# Interface mutations in a minibinder against an MbtH-like protein

The target was the MbtH-like domain-containing protein of *Burkholderia stabilis*.

Target sequence: MTSIFESDGQRFDVVVNEEKQYSIWPERWDVPVGWRTTGVSGQRADCLRHIESVWIDLRPASLIRKMNGHATL

Starting binder sequence: SSDEEEVEVFADMLVLAFPKKMAEIVDGAGSDDELLEGVLRFLREQGDSLKQPREELEELIKSEELRAMLAEEFRAMVAAYKAS

The predicted pose of the binder on its target:
Amino acid sequence: MTSIFESDGQRFDVVVNEEKQYSIWPERWDVPVGWRTTGVSGQRADCLRHIESVWIDLRPASLIRKMNGHATL
Amino acid sequence: SSDEEEVEVFADMLVLAFPKKMAEIVDGAGSDDELLEGVLRFLREQGDSLKQPREELEELIKSEELRAMLAEEFRAMVAAYKAS
Repeated sequence: MTSIFESDGQRFDVVVNEEKQYSIWPERWDVPVGWRTTGVSGQRADCLRHIESVWIDLRPASLIRKMNGHATL
Repeated sequence: SSDEEEVEVFADMLVLAFPKKMAEIVDGAGSDDELLEGVLRFLREQGDSLKQPREELEELIKSEELRAMLAEEFRAMVAAYKAS
């Protein structure tokens, strides 16, 4: 059984909750209760870039920088 | 992607989605296994809503090497959350 995270090109949705917190979520997984898709999807790096541009909570900046440091290209 | 990248994406995703809960779990854990058991318990308590991440974690922790990497990434992301 192949993990959904194993290959290059794995697609994610950008998801948001009612508290305006954002995350990435594998496109094929069910969206968690309390969250909804934003309509933005794509490669991990594109989704993280989108989150960085729209997240207004001051705390996410350090988390996004860390996640971008793991993402390549 | 490597197994390392997979572990990083998984942990980062969960900390982004549930930062306060992941911080509680990380702060309360005295070992890698306690940390991962706490995350797994949280996912199980959410029922069908988080079934897929639960099953993915169950698969990842079969590897001793990936358990250590997961635990370290959860800690690193929680630390980043607290520093913000």

All structures and effects on binding described here were computed rather than measured, and are best read as plausible estimates.

## The junction of binder helices 1 and 2

The first mutant carried Phe18Val, at a binder loop residue that only grazed target Trp35. It was predicted to bind worse than the starting design, which remained the parent sequence. No reliable complex emerged, and so faint a contact hardly explained the loss; the ring may have supported the binder's own structure.

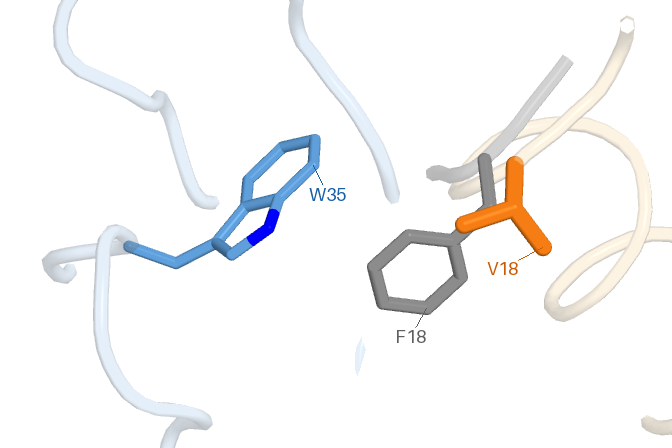
Phe18Val beside target Trp35, with the old side chain in gray, the new one in orange and target residues in blue. Dashes in these pictures mark polar contacts in a single prediction; the text counts only contacts that most of the models share.

Phe18Met was combined with Glu73Thr and Tyr81Glu in helix 5. Glu73 had formed a salt bridge with target Lys66 and a hydrogen bond to target His70, while Tyr81 had rested against target Arg59 and Leu63. Together the mutations were predicted to weaken binding, and they were discarded. The binder's placement became uncertain, perhaps through loss of a charge pair and aromatic surface, although no single mutation could be blamed.

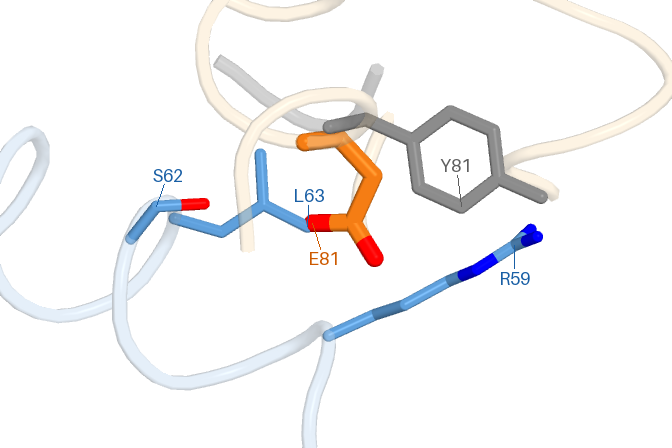
Tyr81Glu, overlaid on the parent pose, with target Arg59, Ser62 and Leu63.

Pro19Gly replaced a helix 2 residue that brushed target Gln21. The mutation was predicted to be harmless but offered no gain and was not kept. Gly19 made no lasting contact, suggesting that this position contributed little. Elsewhere, binder Ser84 shifted from target Arg59 to Pro60, and binder Glu6 lost its hydrogen bond to target Ser3.

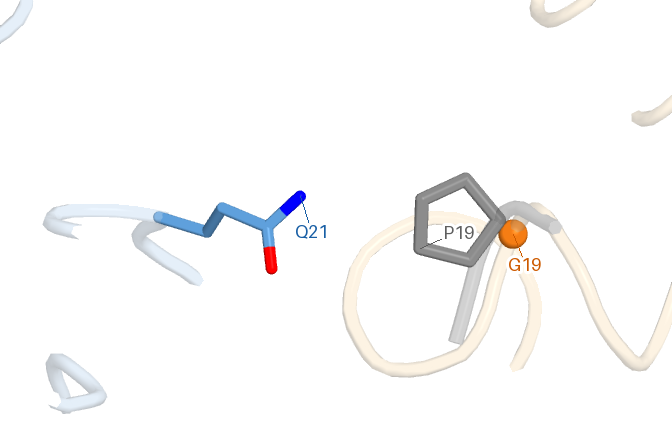
Pro19Gly next to target Gln21.

## Binder helices 1 and 4 and the chain ends

In helix 4, Pro53Ile altered a residue lying against target Trp25 and Trp29. This mutant was predicted to bind more weakly and was set aside. It had no well-defined binding mode. Proline's compact ring often stacks well on tryptophan, and that fit was probably hard to replace.

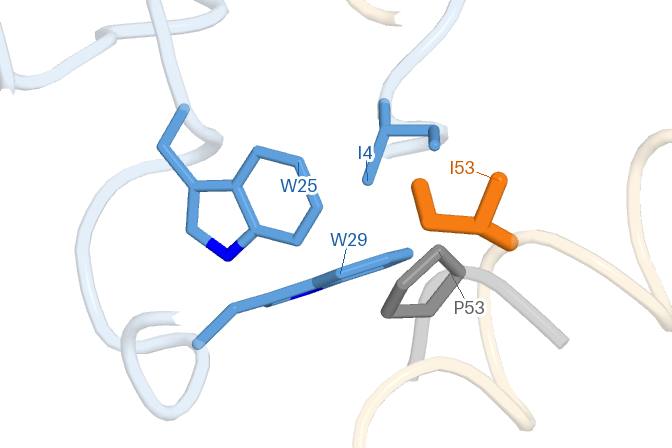
Pro53Ile with target Ile4, Trp25 and Trp29.

Glu5Gln, Val9Tyr and Gln52Arg were introduced together. Glu5 had paired with target Arg44, Val9 had nestled among target Phe5, Phe12 and Arg44, and Gln52 had touched target Trp29 and Asp30, hydrogen bonding to the latter's backbone. Binding was predicted to stay about the same, and the parent sequence was retained. On the target, Gln5 merely skimmed Phe5, Tyr9 kept Phe5 and Arg44, and Arg52 kept Trp29. The lost contacts were either dispensable or offset within the combination.

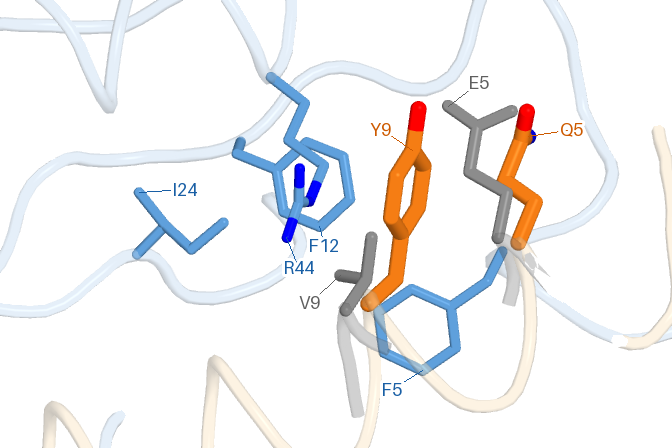
Val9Tyr and Glu5Gln near target Phe5, Phe12, Ile24 and Arg44.

Another mutant joined Ser1Asp, Pro53Ser and Ala83Trp. The backbone of Ser1 had hydrogen bonded to target Asp8, Pro53 had met target Trp25 and Trp29, and Ala83 had no regular partner. The set was expected to hurt binding and was dropped. No dependable pose was found. Losing the proline again offered a plausible cause, though the terminal mutations could have contributed.

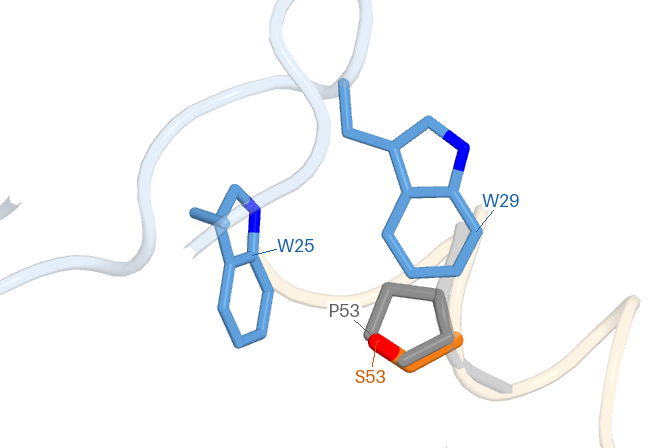
Pro53Ser facing target Trp25 and Trp29.

Glu5Arg and Val9Ile revisited the binder positions beside target Arg44, while Ser84Gln changed the terminal residue, which had leaned on target Arg59 and hydrogen bonded to its backbone. This mutant was predicted to bind more tightly and became the parent sequence. Arg5 formed a salt bridge with target Asp8, and Ile9 preserved valine's contacts. Gln84 lay along target Pro60, Ala61 and Ser62, hydrogen bonding to Ser62 and the Ala61 backbone. Binder Asp12 and Val15 also reached target His70 and Leu63, respectively, while binder Ala80 lost its backbone hydrogen bond to target Ser62. Longer polar side chains and fuller nonpolar packing may both have helped, but their effects were not separated.

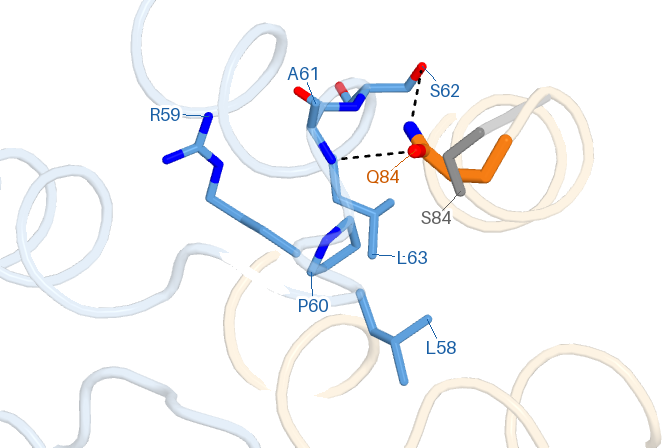
Ser84Gln along the target segment from Leu58 to Leu63.

Glu8Tyr placed an aromatic ring at a helix 1 position adjoining target His70. Binding was predicted to be far worse, so glutamate stayed. The mutant could not be placed with confidence, and the modest original contact did not explain so large an effect.

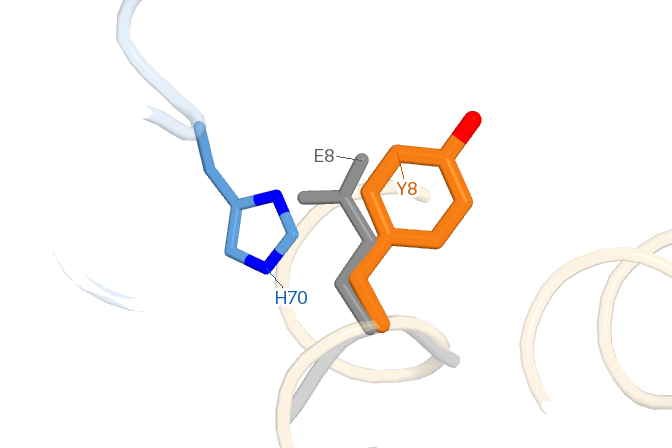
Glu8Tyr, superimposed on the parent pose, beside target His70.

Asp12Glu, Ser49Asp and Gln84Asn followed. Asp12 had engaged target Arg44, Met67 and His70, Ser49 had hydrogen bonded to the backbone of target Val33, and Gln84 had spanned target Pro60 to Ser62. The combination was predicted to be harmful and was not adopted. Glu12 kept the salt bridge to target Arg44 but traded its other partners for target Leu48. Asp49 kept its hydrogen bond and added target Pro32, while Asn84 held target Ser62 but exchanged Pro60 and Ala61 for Arg59. Binder Glu8, Phe10 and Val15 also lost packing, so a disturbance along helix 1 may have been responsible.

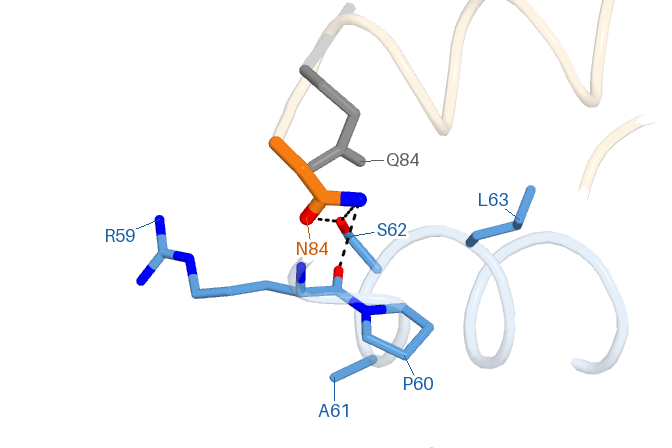
Gln84Asn with the target stretch from Arg59 to Leu63.

## The target's tryptophan-rich face

Gln52His changed the helix 4 residue that touched target Trp29 and hydrogen bonded to the backbone of target Asp30. The mutation was predicted to weaken binding greatly and was rejected. His52 retained only target Trp29, and binder Glu8, Asp12 and Gln84 lost interactions elsewhere. Because the Arg52 mutant had also lost target Asp30 without a net penalty, that loss seemed an incomplete explanation; the less flexible histidine may have shifted the whole binder.

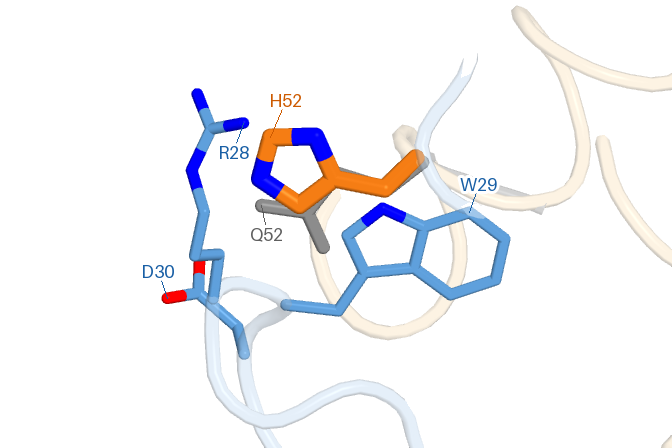
Gln52His near target Arg28, Trp29 and Asp30.

Glu8Tyr reappeared alongside Phe10Met and Glu56Asp. In the parent sequence, Glu8 met target His70, Phe10 met target Trp29, and Glu56 lay across target Phe5 and Trp29 while hydrogen bonding to target Ser3. Predicted to bind much more weakly, this mutant was abandoned. Its orientation was unresolved. Since Glu8Tyr alone had carried a large penalty, little could be inferred about the other mutations.

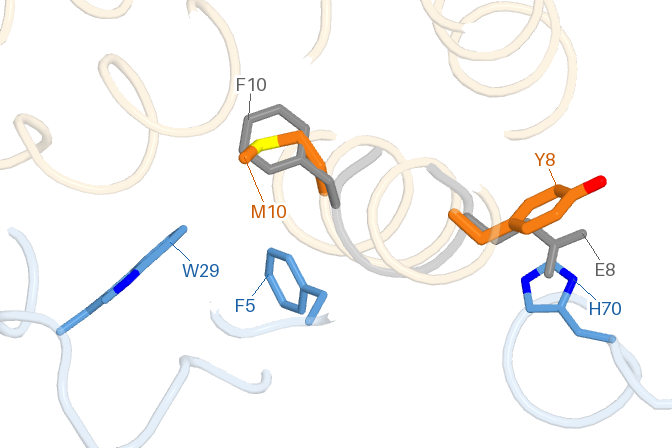
Glu8Tyr and Phe10Met, laid over the parent pose, with target Phe5, Trp29 and His70.

Met13Pro, Leu16Gly and Ala80Lys were then combined. On the target, Met13 had covered Trp25, Pro26 and Trp29, Leu16 had contacted Ser23, Leu63 and Met67, and Ala80 had touched Ser62. These mutations were expected to hurt severely, and none was kept. No credible complex was obtained. Proline and glycine both tend to destabilize helices and here also removed nonpolar surface, making them likelier causes than the lysine.

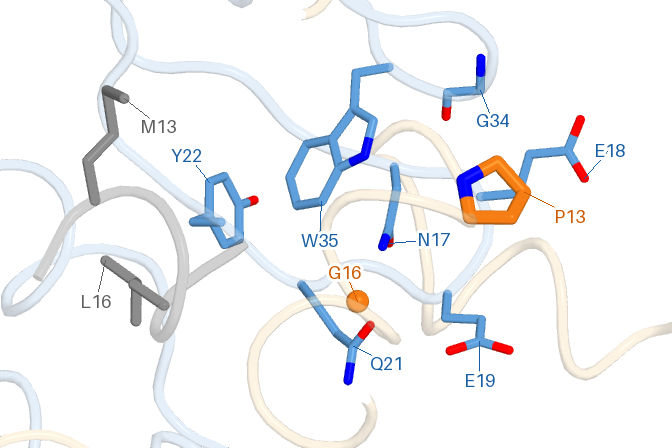
Leu16Gly and Met13Pro, overlaid on the parent pose, with target residues including Gln21, Tyr22 and Trp35.

Ala17Thr enlarged a helix 1 residue that sat against target Trp35. It was predicted to strengthen binding and was incorporated into the parent sequence. Thr17 kept that contact, added target Ser23 and Trp25, and hydrogen bonded to the serine. Binder Leu14 and Phe18 gained contacts with target Trp25 and Pro32, respectively. Threonine probably suited this mixed site by offering a hydroxyl to the serine and a methyl group to the aromatic rings.

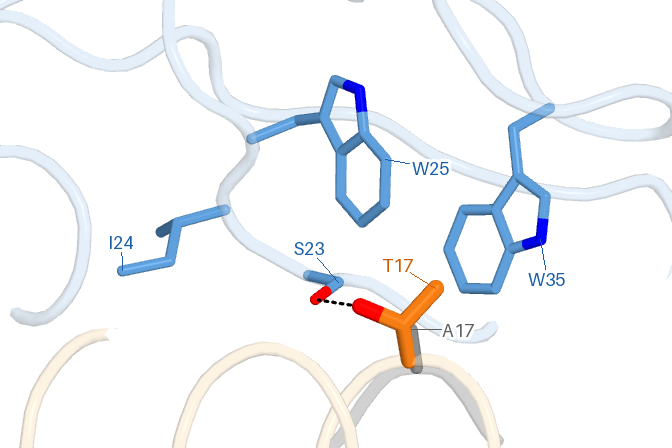
Ala17Thr among target Ser23, Ile24, Trp25 and Trp35.

Phe10Val, Met13Phe and Met77Thr altered three nonpolar positions. Phe10 had touched target Phe5 and Trp29, Met13 target Trp25, Pro26 and Trp29, and Met77 target Leu63, Lys66 and Met67. The mutant was predicted to bind far worse and was not pursued. Without a trustworthy pose the cause remained open, though valine may have left a gap, or a rigid ring may have fitted poorly where Met13 could bend.

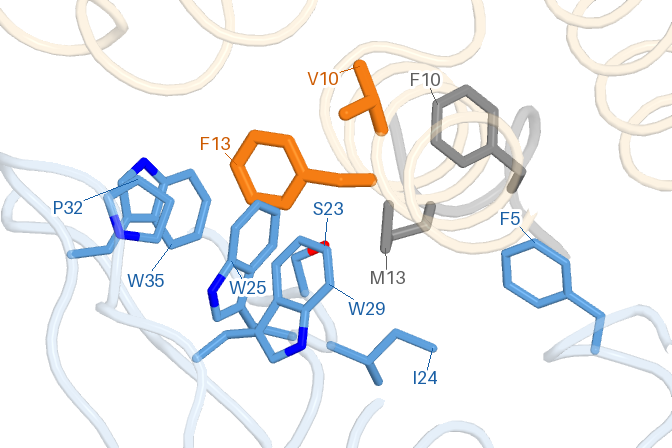
Met13Phe and Phe10Val with target residues including Phe5, Trp25, Trp29 and Trp35.

## The surface around target Leu63 and Met67

Leu16Val shortened the binder side chain that bridged target Ser23, Leu63 and Met67. Weaker binding was predicted, and leucine was retained. Val16 reached only the serine, while binder Glu6, Val15 and Thr17 also lost packing. The position apparently needed leucine's length to reach the target helix.

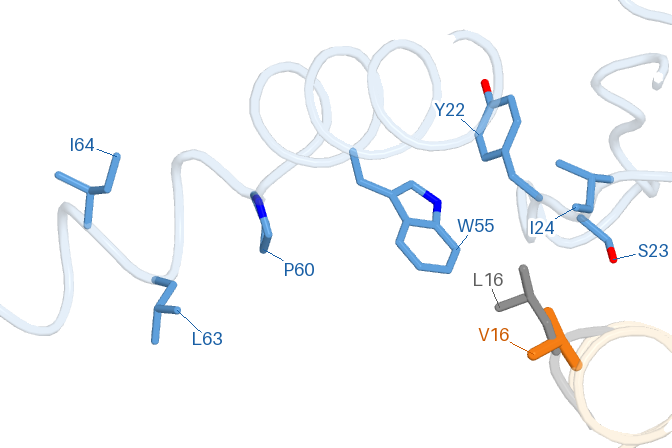
Leu16Val with target residues including Ser23, Trp55, Leu63 and Ile64.

Glu6Gln was tested with Met77Ala and Gln84Asn. Binder Glu6 had touched target Phe5 and the like-charged target Glu6, Met77 had lain on target Leu63, Lys66 and Met67, and Gln84 had followed target Pro60 to Ser62. No appreciable change in binding was predicted, and the parent sequence stood. Gln6 kept target Phe5, Ala77 scarcely reached target Leu63 and Lys66, and Asn84 touched target Pro60 while hydrogen bonding to the backbone of Ala61 and Ser62. Binder Asp12 gained a salt bridge with target Lys66, but binder Arg5 approached the like-charged target Arg44. Gains and losses may have cancelled.

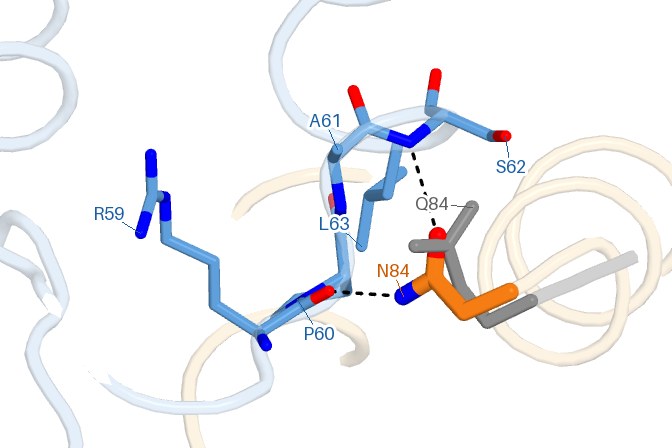
Gln84Asn beside target residues including Pro60, Ala61 and Ser62.

Asp12Phe, Glu59Ala and Ala80Leu were made together. Asp12 had paired with target Arg44 and touched target Met67, Glu59 had grazed target Met1, and Ala80 had met target Ser62 and Leu63. The set was predicted to be harmless, though not helpful, and was not carried forward. Phe12 contacted target Ile24, Leu48, Leu63 and Met67, Leu80 reached target Leu63 and Lys66, and Ala59 had no stable partner. New nonpolar packing may have balanced the lost salt bridge and the reduced contacts of binder Glu6, Phe10 and Val15.

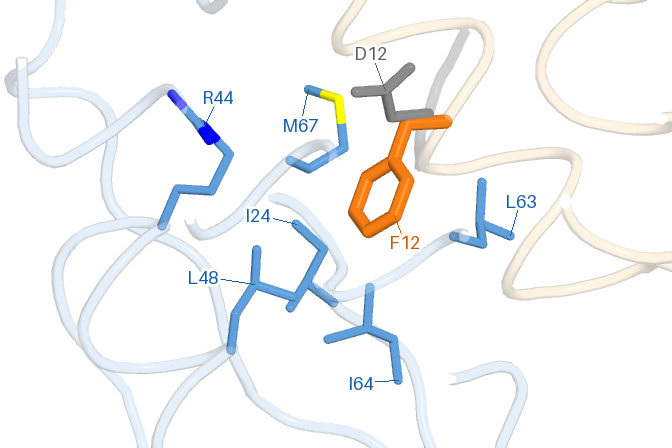
Asp12Phe with target Ile24, Arg44, Leu48, Leu63, Ile64 and Met67.

## The interface as a whole

The best design carried Glu5Arg, Val9Ile, Ala17Thr and Ser84Gln. Its interface was confidently modelled, and it was predicted to bind far better than the starting design.

Final binder sequence: SSDEREVEIFADMLVLTFPKKMAEIVDGAGSDDELLEGVLRFLREQGDSLKQPREELEELIKSEELRAMLAEEFRAMVAAYKAQ

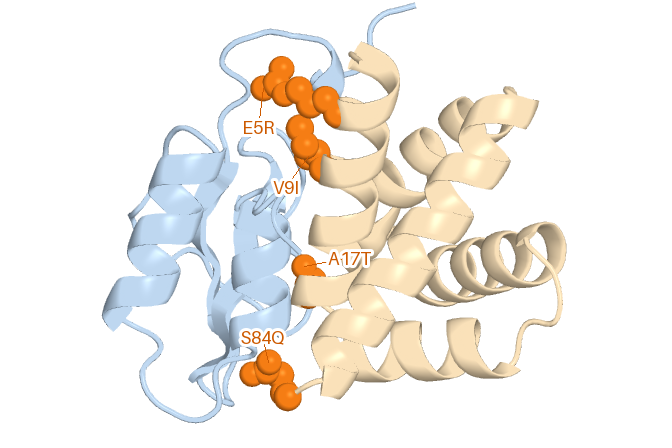
The final complex, with the target in pale blue, the binder in pale orange and the mutated side chains as orange spheres.

The predictions favored a binder that covered target Phe5, Trp25 and Trp29 with closely fitting nonpolar side chains, most clearly the compact Pro53 and probably the aromatic Phe10 and flexible Met13. They also favored leucine at binder position 16 to reach target Leu63 and Met67, and threonine at position 17 to combine aromatic contacts with a hydrogen bond to target Ser23. At the rim, binder Gln52 suited target Trp29 and Asp30. Binder Arg5, Ile9 and Gln84 were favored as a group, supplying a charge pair, nonpolar packing and hydrogen bonds.

The predictions argued against valine at binder positions 16 and 18, isoleucine at 53, and especially tyrosine at 8 and histidine at 52. Helix-breaking residues in helix 1 also appeared unfavorable. Position 19 tolerated glycine, and positions 6, 12, 59, 77 and 80 accepted certain mutations in combination, without any predicted gain in binding.